Biochemist: The target is a putative pterin-4-alpha-carbinolamine dehydratase from a Gammaproteobacteria bacterium: MMSNFAKKQCEAKTSLLTDDEINSHLKEISSEWQLAEDSKSISRSFKFKNYYETMSFVNVVAMVAHQQDHHPEIIINYNTCRVEFSTHSVGGLSLNDFICAARVDGTLNI

The starting binder is a nanobody: EVQLVESGGGLVQAGGSLRLSCAASGSTGIRVLQRWYRQAPGKQRELVASIRLNGSTDYVDSVKGRFTISRDNAENTLYLQMNSLKPEDTAVYYCWDLIQGTRYEDYWGQGTQVTVSS

Here is the predicted structure of the unmutated complex.
Amino acid sequence: MMSNFAKKQCEAKTSLLTDDEINSHLKEISSEWQLAEDSKSISRSFKFKNYYETMSFVNVVAMVAHQQDHHPEIIINYNTCRVEFSTHSVGGLSLNDFICAARVDGTLNI
Amino acid sequence: EVQLVESGGGLVQAGGSLRLSCAASGSTGIRVLQRWYRQAPGKQRELVASIRLNGSTDYVDSVKGRFTISRDNAENTLYLQMNSLKPEDTAVYYCWDLIQGTRYEDYWGQGTQVTVSS
Repeated sequence: MMSNFAKKQCEAKTSLLTDDEINSHLKEISSEWQLAEDSKSISRSFKFKNYYETMSFVNVVAMVAHQQDHHPEIIINYNTCRVEFSTHSVGGLSLNDFICAARVDGTLNI
Repeated sequence: EVQLVESGGGLVQAGGSLRLSCAASGSTGIRVLQRWYRQAPGKQRELVASIRLNGSTDYVDSVKGRFTISRDNAENTLYLQMNSLKPEDTAVYYCWDLIQGTRYEDYWGQGTQVTVSS
């Protein structure tokens, strides 16, 4: 399911989200995204059949990040990929993190 | 099917204490963020206290040092210890949970009345 956030564009000027905003935005993305204990990042782990499929997904995430000019941390293993979004310039989570998380959600086939 | 039920409210003299409880049933997900809210007559509902998955807490300035949010994960129960109560603390108190299950969803309790007499 594509959320309304997947249709939004990341903006260079952004602000730190409040706890209320974070709670609301979490309902707009996959529940597989984990809120960090300090509430300053969100992350999701993805599993694949093999390294080729893993790297193919990593390249899709890279394209989203490039198009939005907002980049995650990506940790890659043989058949898993962990993607973490945060916004360093505001010291935590911004709307951009949720826009990108929703766009990544939208790239998955069922 | 998640239900939150508050208890422990009542009438108390100013300077007294109450302990509110919020028991959760029907939950199969992770309780990522838990809060107490209150609503005084004729006012908007306001946040009182929050506790995160890692146990970190936040409070509204007017209750800092007097109220303590805590939880018992084994009993799926959230608590609010209210000390040094003031008449302005009179309100209906609601518990609130953000639960990560198949989806992120939030749930509200029905509320419990706290009345602080002068």

Numbering runs sequentially along each chain. How does the nanobody sit?

Structural biologist: It has no reliable placement on the target. All structures and binding changes here are computed, not measured in a lab. Each variant is compared with the parent sequence, meaning the best design so far.

Biochemist: How do you rate p.Asn54Asp/p.Thr102Glu/p.Arg103Leu as a modification to the binder?

Structural biologist: Beneficial, by prediction, so it becomes the parent sequence. A pose emerges with Asp54 in CDR2 against target Glu37. In CDR3, Glu102 makes a backbone hydrogen bond to target Ser31, which Leu103 grazes. No single mutation can take the credit.

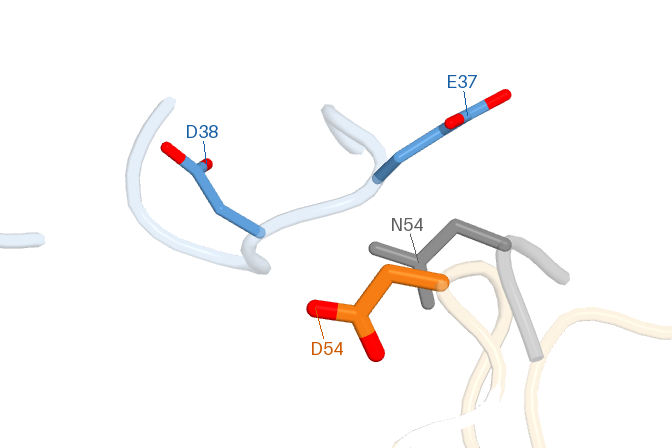
Binder p.Asn54Asp near target Glu37 and Asp38, with the old side chain gray, the new one orange and target residues blue. The close-ups each come from a single predicted structure, whose polar contacts are dashed; only those that persist from model to model count as bonds in the text.

Biochemist: Is p.Leu33His a gain or a loss?

Structural biologist: A large predicted gain, and it is carried forward. In CDR1, Leu33 only brushes target Asn23, whereas histidine rests against target Asp19 and Asn23 and hydrogen-bonds to the latter. Binder Leu98 also gains contact with target Lys27. A polar ring plausibly suits this polar stretch of helix.

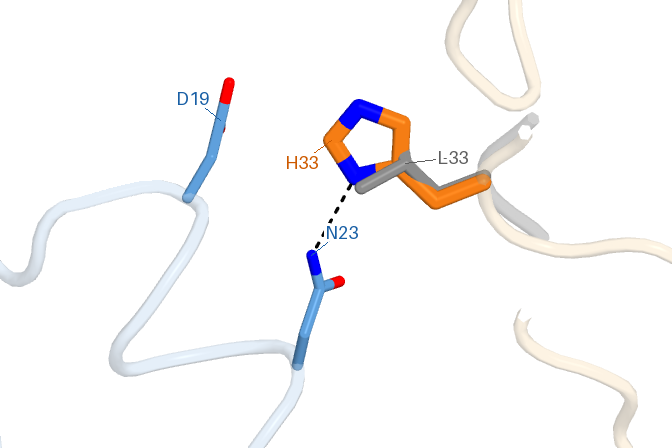
Binder p.Leu33His with target Asp19 and Asn23.

Biochemist: Does p.Trp96Leu leave binding unchanged?

Structural biologist: No, predicted binding falls sharply. Trp96 in CDR3 lies against target Asn23, and with leucine no dependable pose remains. The broad indole may offer a surface that leucine cannot match.

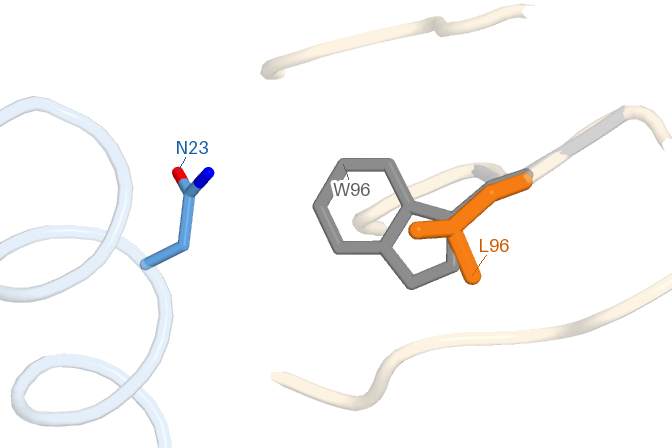
Binder p.Trp96Leu, overlaid on the parent pose, with target Asn23.

Biochemist: Does p.Arg35Thr/p.Glu102Tyr help, hurt or do neither?

Structural biologist: It hurts badly in the prediction, leaving the placement uncertain. In the parent, Arg35 in CDR1 forms a salt bridge with target Asp20, which threonine cannot do. Binder Glu102 bonds to target Ser31 through backbone, so I suspect the lost positive charge more, though the effects are not separated.

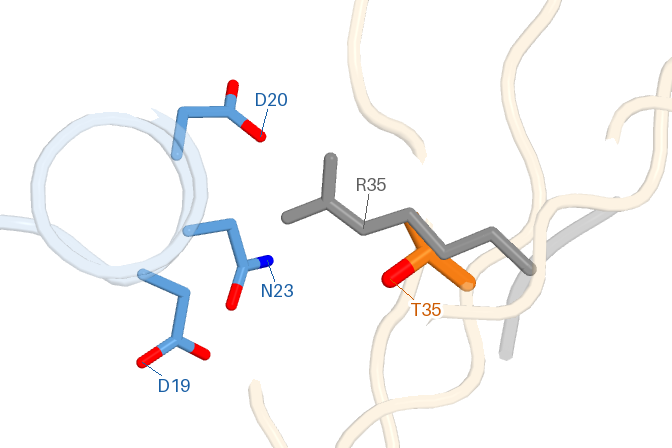
Binder p.Arg35Thr with target Asp19, Asp20 and Asn23.

Biochemist: Consider p.Gly101Ser/p.Leu103Asn. Does it raise, lower or preserve binding?

Structural biologist: It lowers predicted binding. Binder residue 101 keeps its backbone hydrogen bond to target Ser31, and residue 103 still skims that serine, so the contacts don't explain the drop.

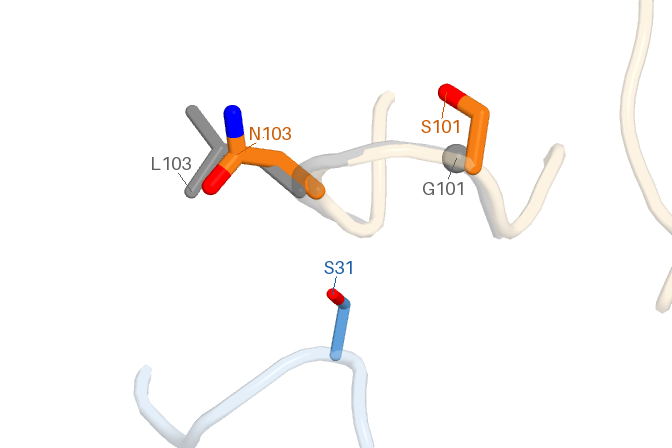
Binder p.Gly101Ser/p.Leu103Asn with target Ser31.

Biochemist: How would you rate p.Asp58Glu/p.Leu98Met/p.Tyr104Phe?

Structural biologist: Very harmful, by prediction, with no trustworthy pose. In the parent, Leu98 contacts target Asn23 and Lys27, while Tyr104 lies on target Leu26, Lys27 and Ser31 and hydrogen-bonds to the target's Trp33 backbone. Phenylalanine lacks tyrosine's hydroxyl, and glutamate retains the negative charge that binder Asp58 holds near target Asp19. Any of the three mutations could be responsible.

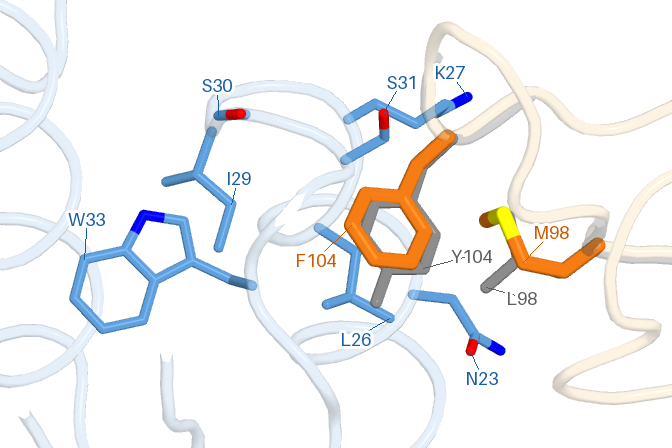
Binder p.Leu98Met/p.Tyr104Phe with target Asn23, Leu26, Lys27, Ser31 and Trp33.

Biochemist: Is p.Leu53Val/p.Leu103Pro a gain or a loss, in your view?

Structural biologist: A large computed loss, and the pose becomes unreliable. Binder Leu53 leans on target Glu37, which the shorter valine may reach less well. Binder Leu103 hardly meets target Ser31, but proline could distort CDR3 by restricting its backbone.

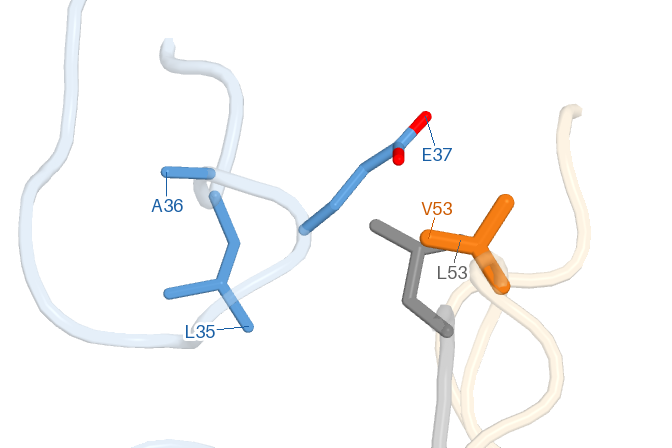
Binder p.Leu53Val with target Leu35, Ala36 and Glu37.

Biochemist: Does binding stay the same with p.Arg35Asn/p.Asp106Tyr?

Structural biologist: No, modelled binding drops steeply, with no clear placement. The parent has salt bridges from Arg35 to target Asp20 and from Asp106 to target Lys27. Both replacements are uncharged, suggesting that at least one of those pairs matters.

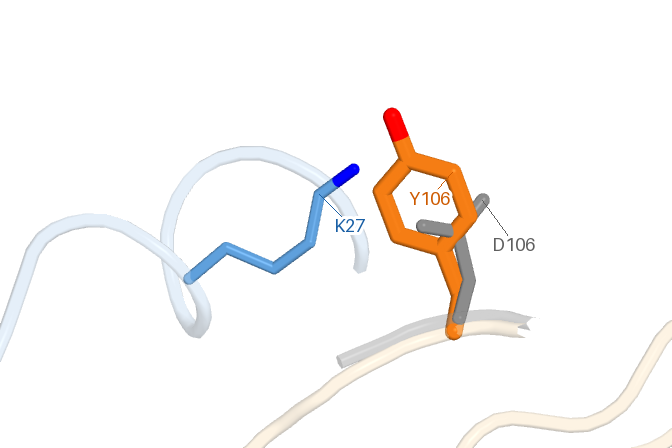
Binder p.Asp106Tyr, overlaid on the parent pose, with target Lys27.

Biochemist: Rate p.His33Gln: helps, hurts or neutral?

Structural biologist: It is predicted to hurt greatly. Histidine's contacts with target Asp19 and Asn23 go, and glutamine finds no stable partner. The pose shifts, and binder Leu98 leaves target Lys27. Polarity alone seems insufficient, so the ring's shape may count.

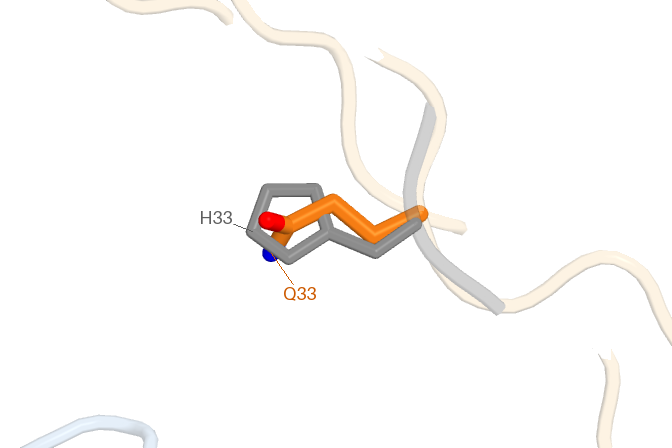
Binder p.His33Gln, with the parent overlaid on the new pose and no target residue close enough to draw.

Biochemist: Does p.Leu98Phe/p.Tyr104His raise, lower or preserve binding?

Structural biologist: It lowers computed binding substantially. Binder Phe98 adds contact with target Leu26, while His104 loses target Lys27 but hydrogen-bonds to the backbones of target Ser31 and Trp33. Elsewhere, binder Arg52 and Gln100 gain contacts, but binder Asp54 and Trp96 part from target Glu37 and Asn23, respectively. The rearrangement apparently costs more than it returns.

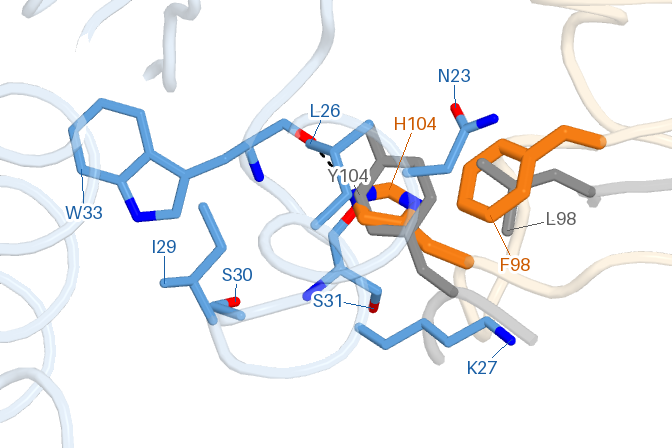
Binder p.Leu98Phe/p.Tyr104His with target Asn23, Leu26, Lys27, Ser31 and Trp33.

Biochemist: How does p.Tyr104Glu rate as a modification?

Structural biologist: Strongly harmful, the prediction says, and no credible pose survives. Glutamate might seem a partner for target Lys27, but it probably cannot replace a ring that covers target Leu26 as well as that lysine.

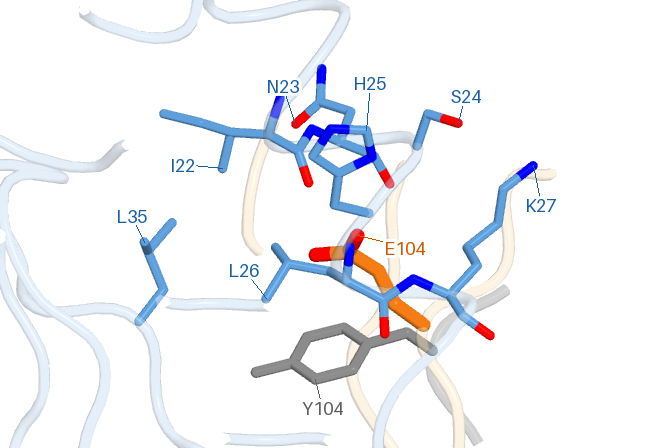
Binder p.Tyr104Glu, overlaid on the parent pose, with target residues including Asn23, Leu26 and Lys27.

Biochemist: Would you call p.Ile30Thr/p.Leu103Arg a gain or a loss?

Structural biologist: A predicted gain, and it becomes the parent sequence. In CDR1, Ile30 grazes target Gln34, while threonine has no lasting contact. Binder Arg103, the starting residue restored, lightly touches target Lys27 as well as Ser31. Such faint contacts don't account for the improvement.

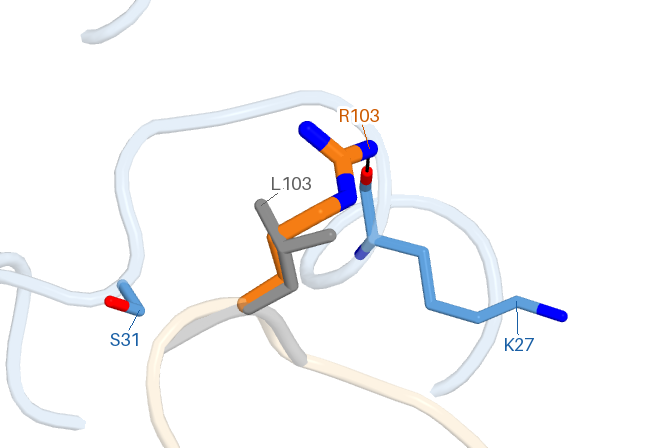
Binder p.Leu103Arg with target Lys27 and Ser31.

Biochemist: Does p.Leu98Val leave binding unchanged?

Structural biologist: No, expected binding goes far down, and the binder has no settled position. Its Leu98 spans target Asn23 and Lys27, one helical turn apart. Valine is also hydrophobic but is probably too short to bridge them.

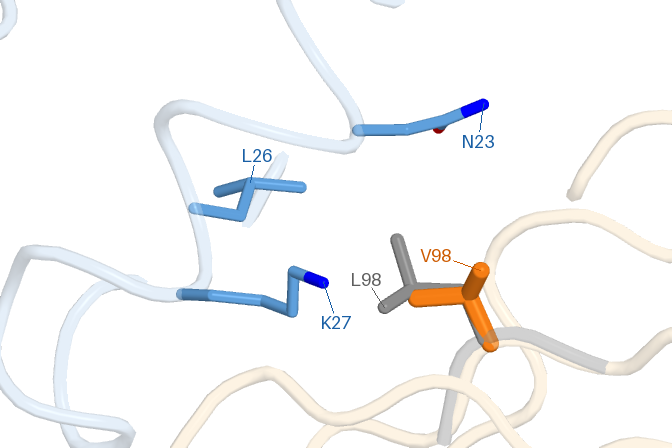
Binder p.Leu98Val, overlaid on the parent pose, with target Asn23, Leu26 and Lys27.

Biochemist: Is p.Arg35Tyr helpful, harmful or neutral?

Structural biologist: It hurts predicted binding severely, leaving no convincing pose. Tyrosine is large and can hydrogen-bond, but cannot form the salt bridge to target Asp20. This mutation isolates binder position 35 and supports a need for positive charge there.

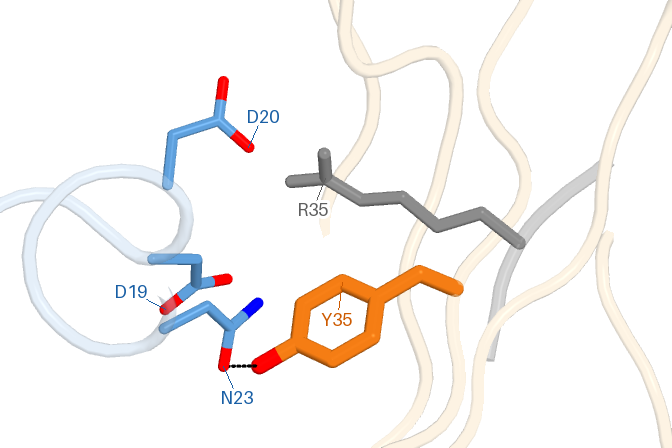
Binder p.Arg35Tyr with target Asp19, Asp20 and Asn23.

Biochemist: Consider p.Gly101Asn/p.Tyr104Val. Is binding raised, lowered or preserved?

Structural biologist: Lowered, by prediction. Binder Asn101 keeps the backbone bond to target Ser31, and Val104 still meets target Leu26, Lys27 and Ser31. However, the hydrogen bond to target Trp33 disappears, as does one from binder Gln100 to target Gln34, which may explain the decline.

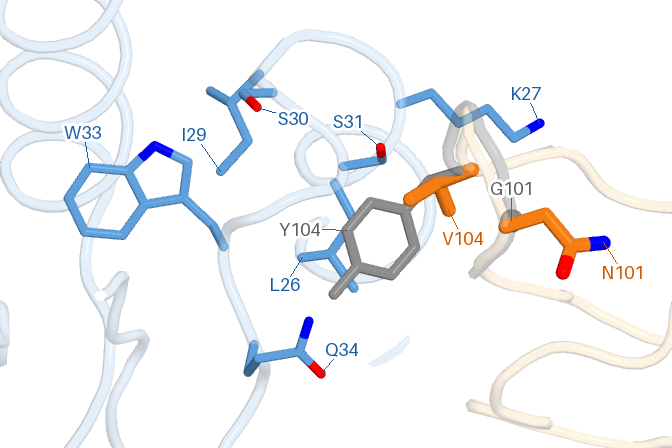
Binder p.Gly101Asn/p.Tyr104Val with target Leu26, Lys27, Ser31, Trp33 and Gln34.

Biochemist: How do you rate p.His33Arg?

Structural biologist: Harmful to modelled binding. Arginine keeps the packing and hydrogen bond with target Asn23, adding a salt bridge to target Asp19 and a hydrogen bond to target Ser39. Binder Val32 also meets target Leu35. These contacts look favorable and don't explain the loss, although ordering a long, flexible side chain may carry a cost.

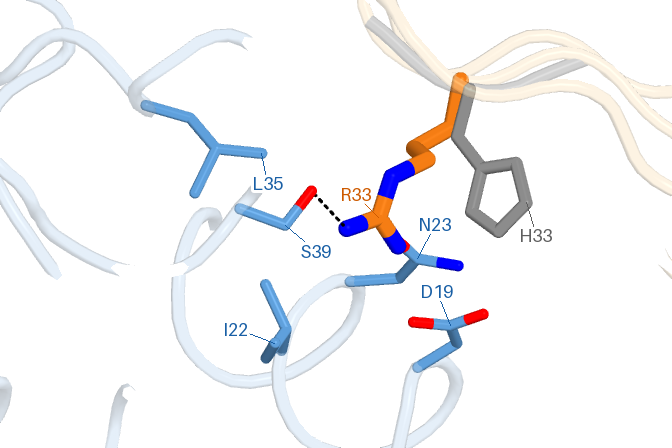
Binder p.His33Arg with target Asp19, Asn23, Leu35 and Ser39.

Biochemist: Is p.His33Leu a gain or a loss?

Structural biologist: A large predicted loss. Back at leucine, the binder only brushes target Asn23, giving up that hydrogen bond and the contact with target Asp19. Binder Leu98 again loses target Lys27, suggesting that histidine helps seat CDR3 too.

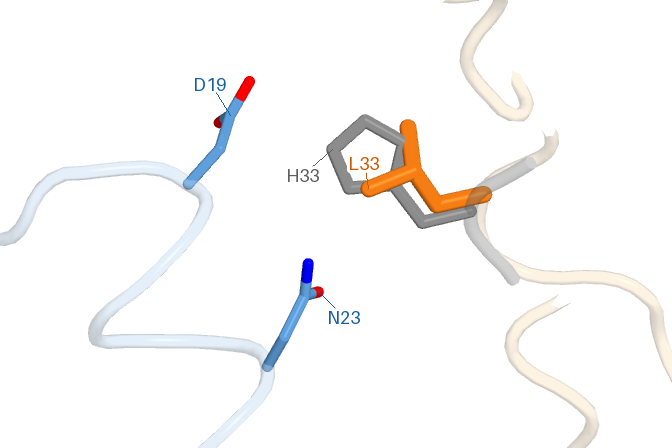
Binder p.His33Leu with target Asp19 and Asn23.

Biochemist: Is binding unchanged by p.Leu53Val/p.Gly101Leu/p.Tyr104Phe?

Structural biologist: No, computed binding falls a long way. Binder Val53 still reaches target Glu37, and Leu101 keeps the backbone bond to target Ser31. Binder Phe104 retains its packing and adds target Ser30, but loses the bond to target Trp33, while binder Gln100 loses its bond to target Gln34. Those hydrogen bonds again look valuable, though the mutations are not separated.

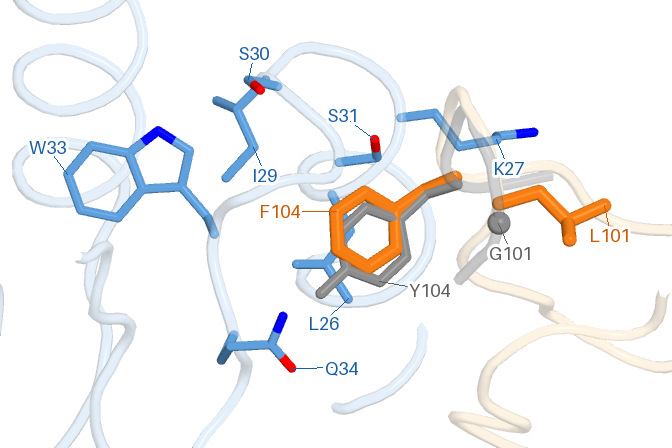
Binder p.Gly101Leu/p.Tyr104Phe with target Leu26, Lys27, Ser30, Ser31, Trp33 and Gln34.

Biochemist: Does p.Leu98Ala raise, lower or preserve binding?

Structural biologist: It lowers predicted binding drastically, and the placement becomes doubtful. A methyl group presumably cannot fill leucine's space against target Asn23 and Lys27, consistent with the valine result.

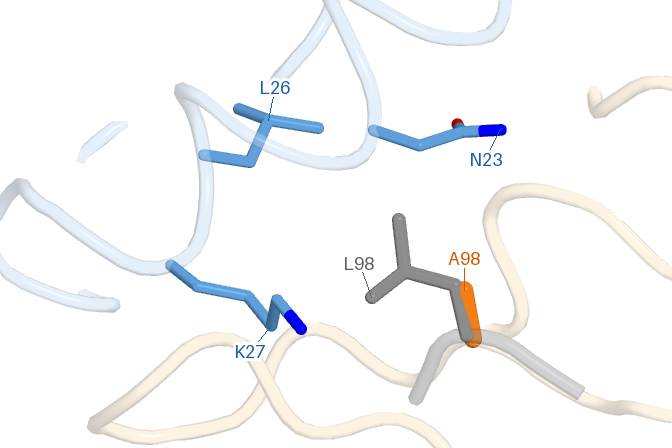
Binder p.Leu98Ala, overlaid on the parent pose, with target Asn23, Leu26 and Lys27.

Biochemist: Which design comes out best overall?

Structural biologist: The one carrying p.Ile30Thr/p.Leu33His/p.Asn54Asp/p.Thr102Glu. It is predicted to bind far better than the start, with a confidently modelled interface: EVQLVESGGGLVQAGGSLRLSCAASGSTGTRVHQRWYRQAPGKQRELVASIRLDGSTDYVDSVKGRFTISRDNAENTLYLQMNSLKPEDTAVYYCWDLIQGERYEDYWGQGTQVTVSS

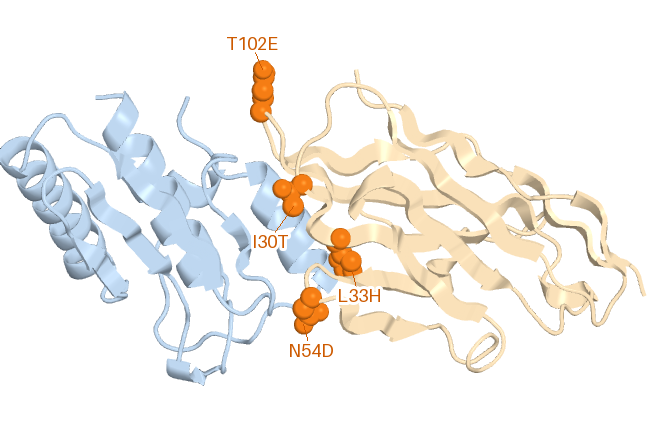
The whole final complex, with the target pale blue, the binder pale orange and side chains that differ from the start as orange spheres.

Biochemist: So what does this target want from a binder?

Structural biologist: Along the target's helix, the predictions favor complementary charges: binder Arg35 for Asp20, Arg52 for Asp19 and Asp106 for Lys27, with the clearest evidence for Arg35. Around target Asn23, they favor a hydrogen-bonding histidine at binder position 33, a broad tryptophan at 96 and leucine's reach at 98. Binder Tyr104 supplies both packing and a hydrogen bond to the target's Trp33 backbone. Binder residues 100 to 102 hold the target loop at Ser31, and binder Leu53 and Asp54 rest on target Glu37.

The predictions argue against neutralizing the binder's Arg35, shrinking Trp96 or Leu98, and replacing His33 or Tyr104. Its Gly101 is also best kept, although it only changes alongside other residues. Extra contacts alone are no assurance of better predicted binding.